A surface built from both helices and strands asks a binder to cover aromatic and aliphatic side chains while satisfying the charges and backbone groups that lie among them. The DUF4019 domain-containing protein from unclassified Polaromonas presents such a surface to a 63-residue minibinder. All structures and binding effects described here are model predictions, and experiments might show otherwise.

Target sequence: MTLMLSFGVSAQPVSSADAAIAVAEQWLTLADADQGGAMWDQSFSFMKEKESRANWATYISTKNRLLGTRAAPRVWAVMEHDVNKAGLPPGEFASVLFYAPFANSRGWEKVAVYWDRDRWVPVGYLYGVGQPAAQQPAR

Starting binder sequence: MVEIRLPKSVLEAMTEDELKEVLRKKLAEEFPGLTEKELKALTSVAFSLGFPEEVFKAEDDEQ

The starting design lays its third helix against target E51, W56, T58, Y59 and T62, while its N-terminus and the loop after that helix meet the strand around target L126. Each trial mutates the template, the best design so far.

The first trial combines A41Q and L42F in helix 3 with K57N in strand 2, and is predicted to weaken binding greatly. In the template, binder A41 and L42 rest against target T58, Y59 and T62. Larger side chains may crowd this close fit, but the variant cannot be placed reliably.

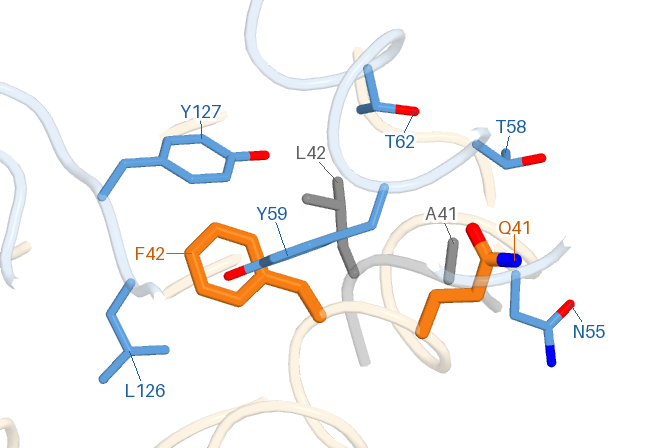
L42F and A41Q near target T58, Y59 and T62, with old side chains gray, new ones orange and target residues blue. Here and below, any dashes link polar atoms that lie close in one sampled model; the discussion ignores those that don't recur across predictions.

M1Q at the N-terminus, L34M in a loop and K37H in helix 3 are together predicted to be very harmful. The original residues touch target L126, L66 and T58, respectively. No dependable binding arrangement emerges, so poorer nonpolar packing is only a possible cause.

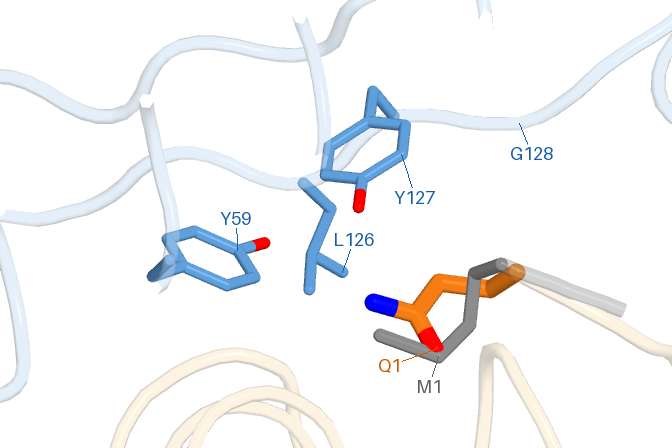
M1Q beside target L126 and Y127.

With L34Y, A41G and L49F, predicted binding weakens sharply. Binder L49, on helix 3, normally nestles against target M47, K50 and W56. A rigid ring may fit poorly there and glycine may loosen the helix, though the new contacts are unresolved.

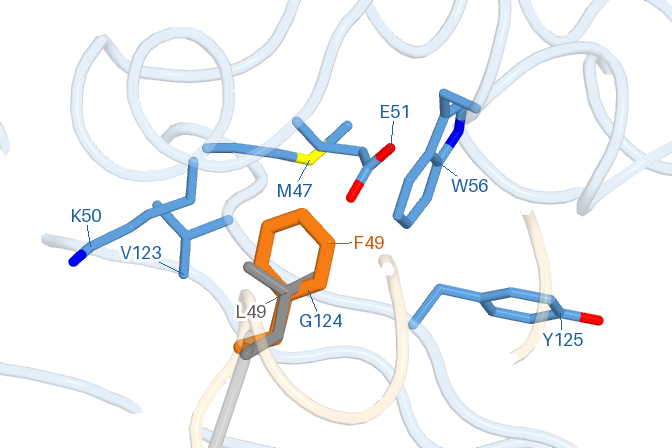
L49F among target M47, K50 and W56.

The fourth trial, E38P and L49A in helix 3 with F51I in the following loop, is predicted to be severely harmful. Proline tends to disrupt helices, alanine removes most of the leucine's surface, and isoleucine replaces a ring lying along target G124, Y125 and L126. Any of these could explain why the variant finds no clear position.

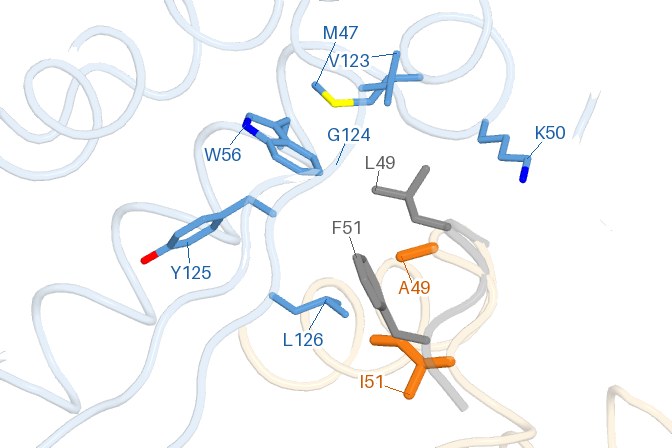
L49A and F51I near target M47, W56 and L126.

Pairing E38V with A41G is predicted to weaken binding greatly. Binder E38 lies against target T62 and forms a salt bridge with target R65, which valine cannot do. Both replacements also favor helices less, although the modelled complex is too uncertain to distinguish these explanations.

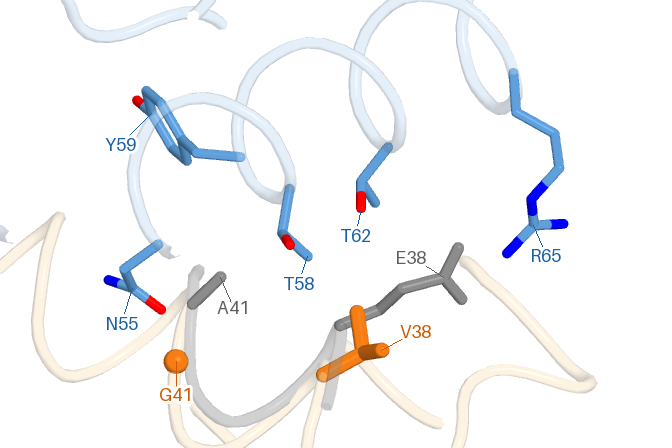
E38V and A41G laid onto the template's pose, near target Y59, T62 and R65.

L34A, E38A and L42I are likewise predicted to do substantial harm, leaving the binder's placement in doubt. The alanines shorten side chains that reach target L66, T62 and R65, while isoleucine moves a branch closer to the backbone opposite target Y59. Lost packing and lost charge pairing may both contribute.

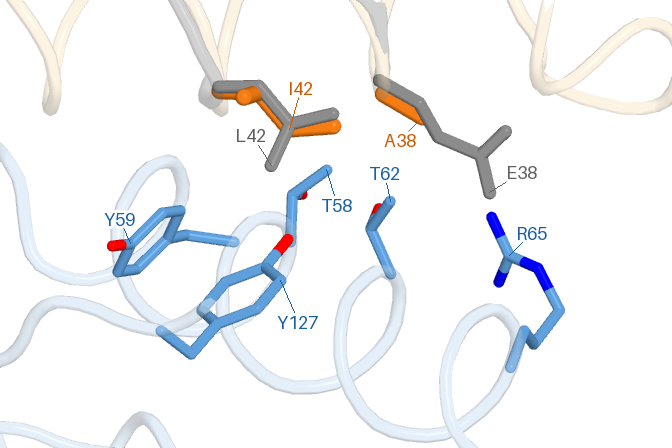
L42I and E38A facing target Y59, T62 and R65.

For S44A and V45I, neighbors in helix 3, the prediction is much weaker binding. Alanine cannot keep the serine's hydrogen bond to target E51, and isoleucine adds bulk where valine fits among target E51, W56 and Y59. Without a trustworthy structure, crowding remains an inference.

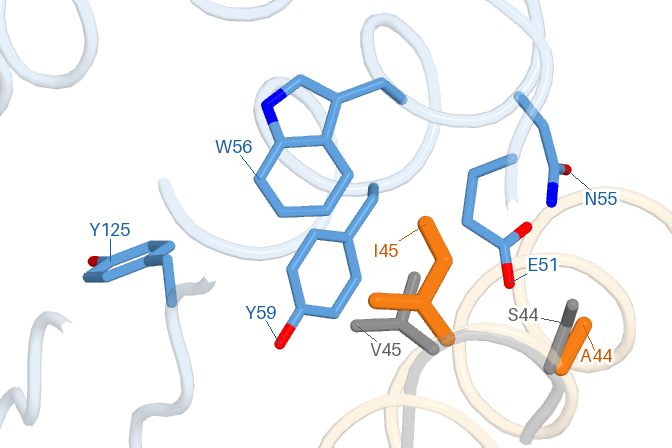
V45I and S44A near target E51, W56 and Y59.

The eighth trial introduces E38S and S48W in helix 3 and is predicted to be very harmful. It removes the partner of target R65 and puts a large indole where a small hydroxyl bonds to target E51. Where the variant would sit is unclear.

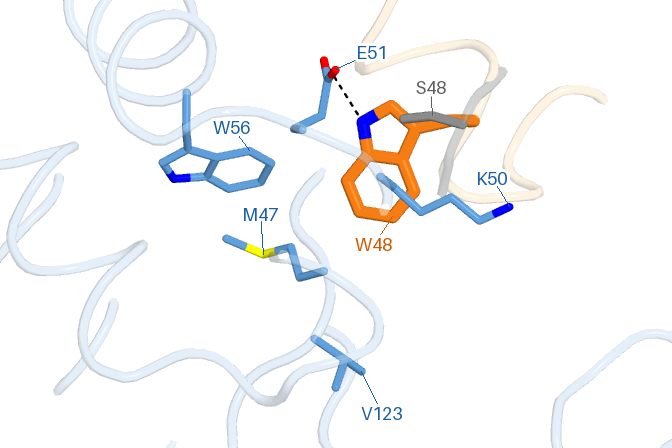
S48W beside target K50, E51 and W56.

L42F with F51Y is predicted to weaken binding. Binder F42 keeps target Y59 but exchanges target T62 for Y127, and binder A41 loses its contact with Y59. The new tyrosine retains target L126 but leaves G124 and Y125, suggesting that the larger residues disturb the packing.

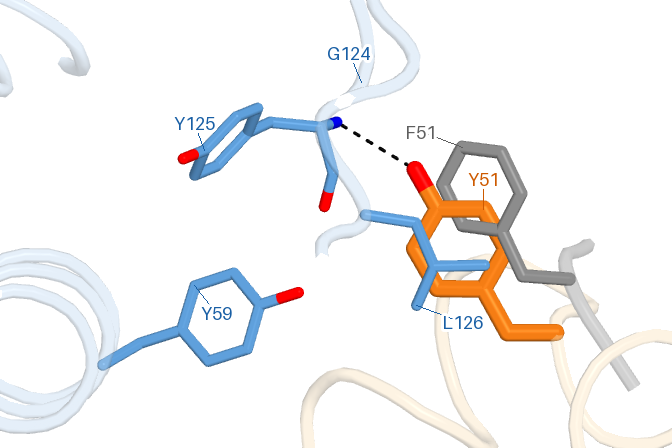
F51Y along target G124, Y125 and L126.

A13S in helix 1 and K37E are predicted to be harmless, and the template stays unchanged. Position 13 makes no lasting target contact, and glutamate only grazes target T58, against which lysine had rested. A positive charge at binder position 37 thus appears dispensable.

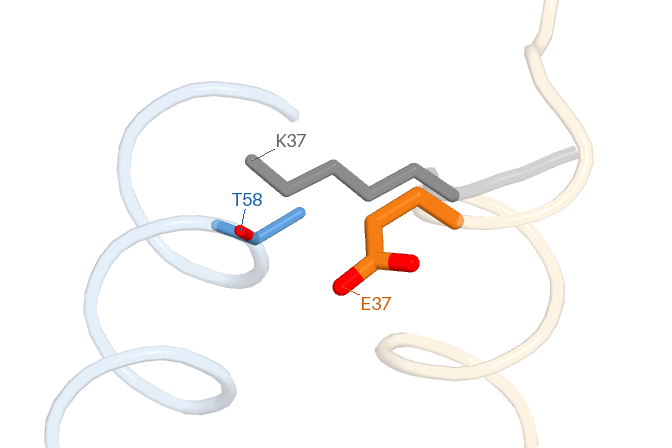
K37E next to target T58.

Together, K37R, E38W and S44K are predicted to weaken binding severely. Tryptophan cannot form the salt bridge to target R65, and lysine, though opposite in charge to target E51, is much longer than the serine it replaces. No reliable complex shows which change matters.

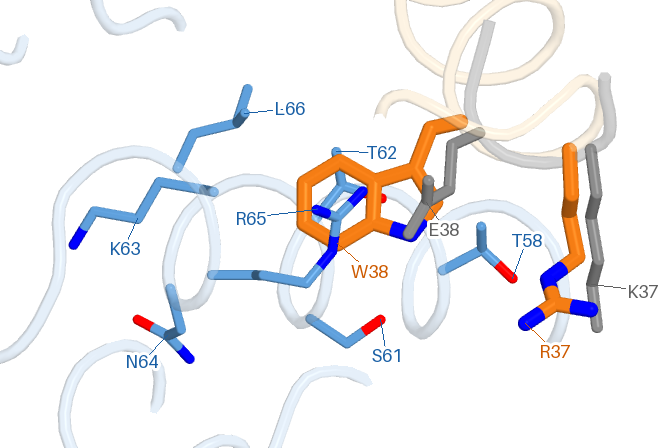
E38W and K37R laid onto the template's pose, near target T58, T62 and R65.

The twelfth trial, L34F, E38V and K57E, is also predicted to be very harmful. It enlarges the residue facing target L66 and again removes the carboxylate paired with target R65. The geometry is unresolved, but the recurring pattern suggests that binder E38 matters.

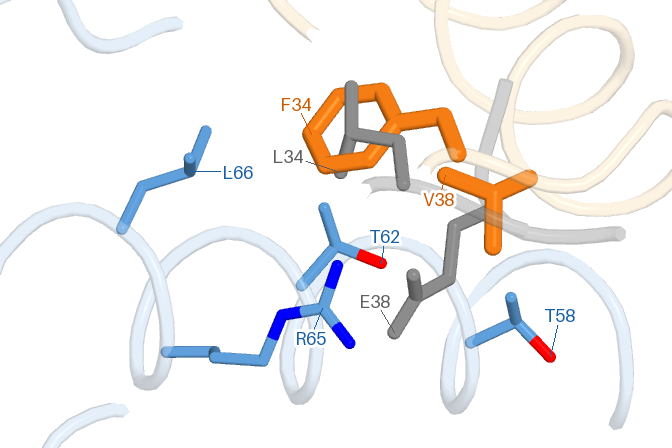
E38V and L34F near target T62, R65 and L66.

A46V in helix 3 and K57Q in strand 2 are predicted to strengthen binding, and both enter the template. Neither original residue contacts the target steadily, whereas valine brushes target L126 and glutamine rests on target A133. Binder E3 also gains hydrogen bonds to target Q136 and the backbone of A133, although binder F51 leaves target G124. Engaging the target's C-terminal loop plausibly explains the gain, but neither mutation can be credited alone.

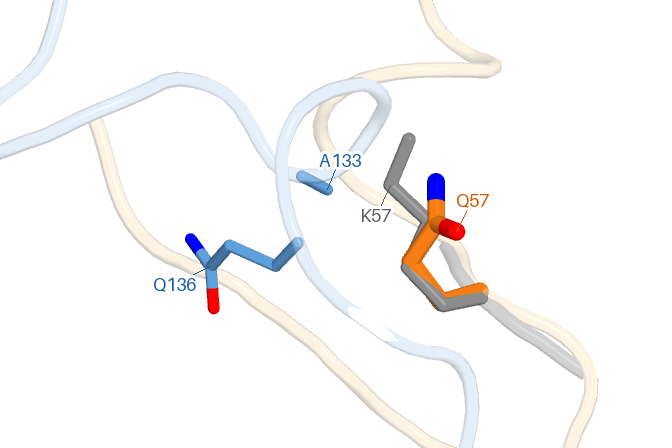
K57Q beside target A133 and Q136.

L19K in helix 2, with the loop mutations F31H and E54D, is predicted to be helpful, and all are carried forward. Position 19 has no steady target contact, and histidine preserves the contact with target L66. The shorter aspartate keeps target W108 and the salt bridge to target K110, gains target P132, and gives up target L126 and hydrogen bonds to the A133 and A134 backbone. Binder V55 now covers L126, while binder M1 loses its backbone hydrogen bond with target Y127 and binder E3 releases A133. These mixed exchanges do not clearly explain the improvement.

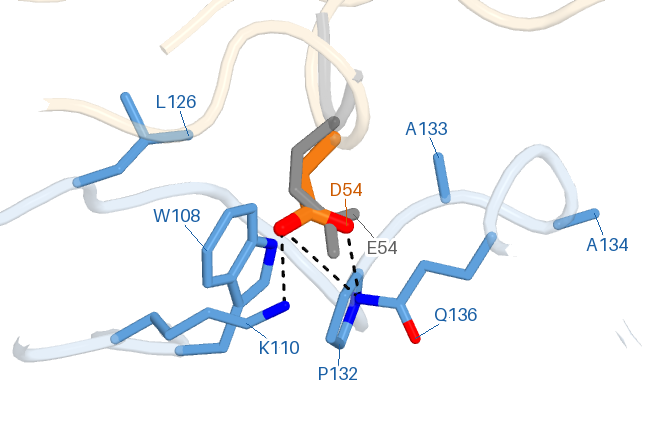
E54D among target W108, K110, L126 and P132.

The strand mutations I4N, F56S and Q57W are predicted to weaken binding greatly. Tryptophan loses the glutamine's contact with target A133, which the new serine only skims. The binder shifts, separating its M1 from target L126 and Y127 and its A41 from target Y59. Replacing hydrophobic strand residues with polar ones may undermine the binder's own fold.

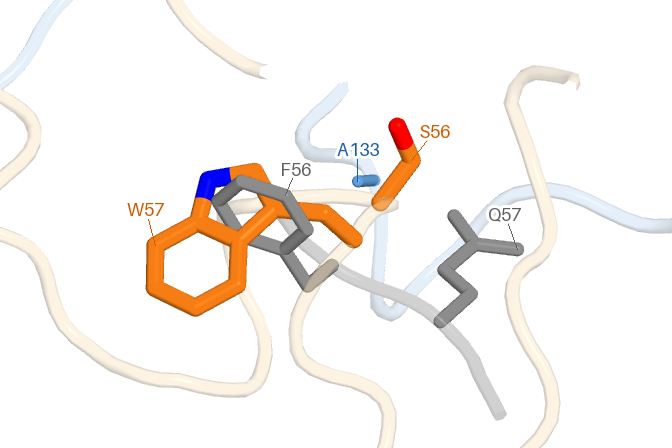
Q57W and F56S near target A133, with the old binder laid onto the new pose.

D17E in helix 2 and A41S are predicted to be harmless, but are not retained. Position 17 stays off the interface. Serine keeps the alanine's contact with target T58 and hydrogen-bonds to target N55 and the Y59 backbone, perhaps only repaying the cost of burying a hydroxyl.

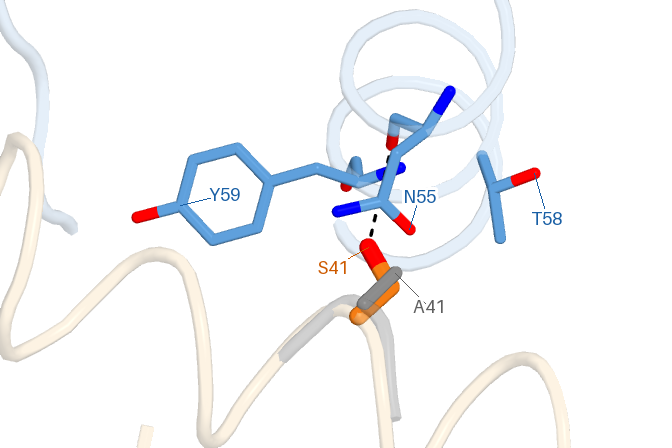
A41S among target N55, T58 and Y59.

Changing the loop after helix 3 through G50A, E53Y and V55A is predicted to be very harmful. Tyrosine gains contact with target L126, but both alanines lose it. Binder L49 also loses a backbone hydrogen bond that the template makes with target Y125, and helix 3 loses packing against target T62 and E51. The loop may need glycine's flexibility, valine's bulk or both.

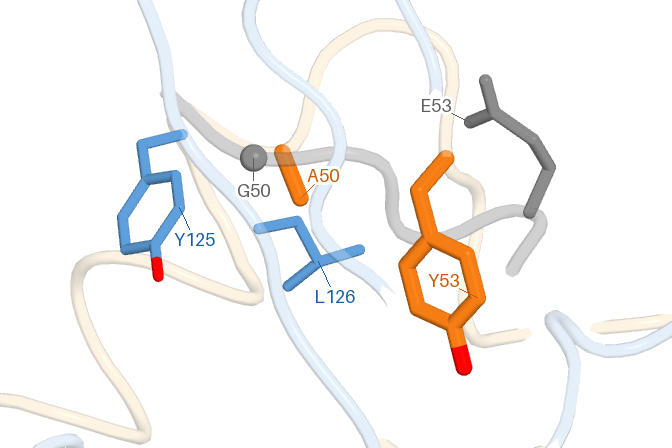
E53Y and G50A beside target Y125 and L126.

A28E in helix 2, K37E and D54Y leave predicted binding essentially unchanged, so the template stands. Glutamate at position 37 hydrogen-bonds to target T58, and binder M1 regains its backbone bond with target Y127. Tyrosine trades the salt bridge to target K110 for a hydrogen bond and broader packing, apparently with little net effect.

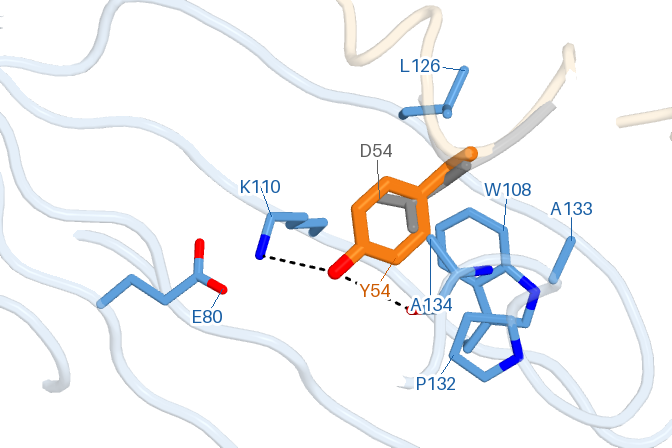
D54Y among target W108, K110, P132 and A134.

K37Q and S48E, with A58Y in strand 2, are predicted to weaken binding. Glutamine hydrogen-bonds to target T58, and tyrosine makes no lasting contact. Glutamate forms a salt bridge with target K50 but abandons the serine's bond to target E51, which may repel it. Binder L49 loses its backbone bond to target Y125, and binder D54 and V55 leave target W108 and L126, losses that seem to outweigh the new charge pair.

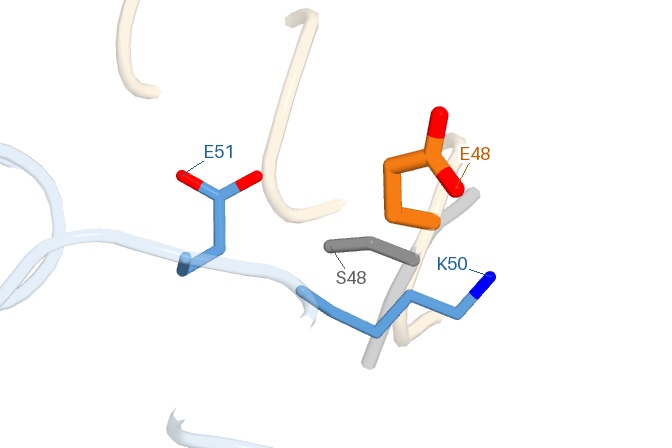
S48E beside target K50 and E51.

The best design carries L19K, F31H, A46V, E54D and K57Q. Its interface is modelled with confidence, and it is predicted to bind much more strongly than the start.

Final binder sequence: MVEIRLPKSVLEAMTEDEKKEVLRKKLAEEHPGLTEKELKALTSVVFSLGFPEDVFQAEDDEQ

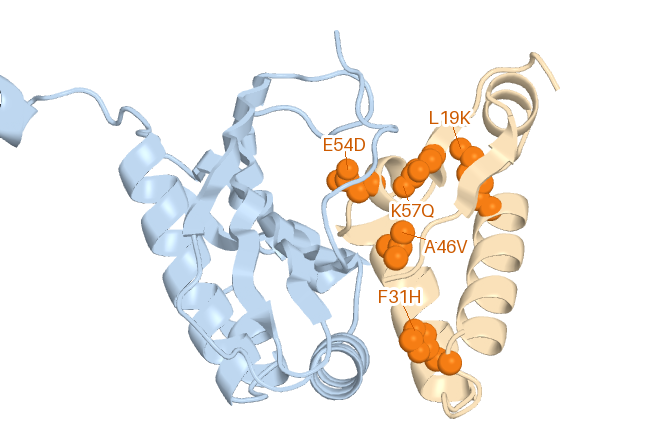
The final complex, with the target pale blue, the binder pale orange and side chains that differ from the start as orange spheres.

The predictions favor a binder helix with a small residue at 41 and aliphatic L42, V45 and L49 against the patch around target M47, W56 and Y59. They also favor keeping binder E38 opposite target R65, and serines at 44 and 48 beside target E51. Beyond the helix, the favored binder sets F51 and V55 against target L126, aspartate or tyrosine at 54 near target W108 and K110, and Q57 against target A133, while position 37 tolerates either charge. Because the mutations come in groups, these individual preferences are inferences. The combinations predicted to be harmful suggest avoiding extra bulk on the closely fitted helix face, glycine or proline within that helix, an acid beside target E51, and polar replacements for the binder's hydrophobic strand residues.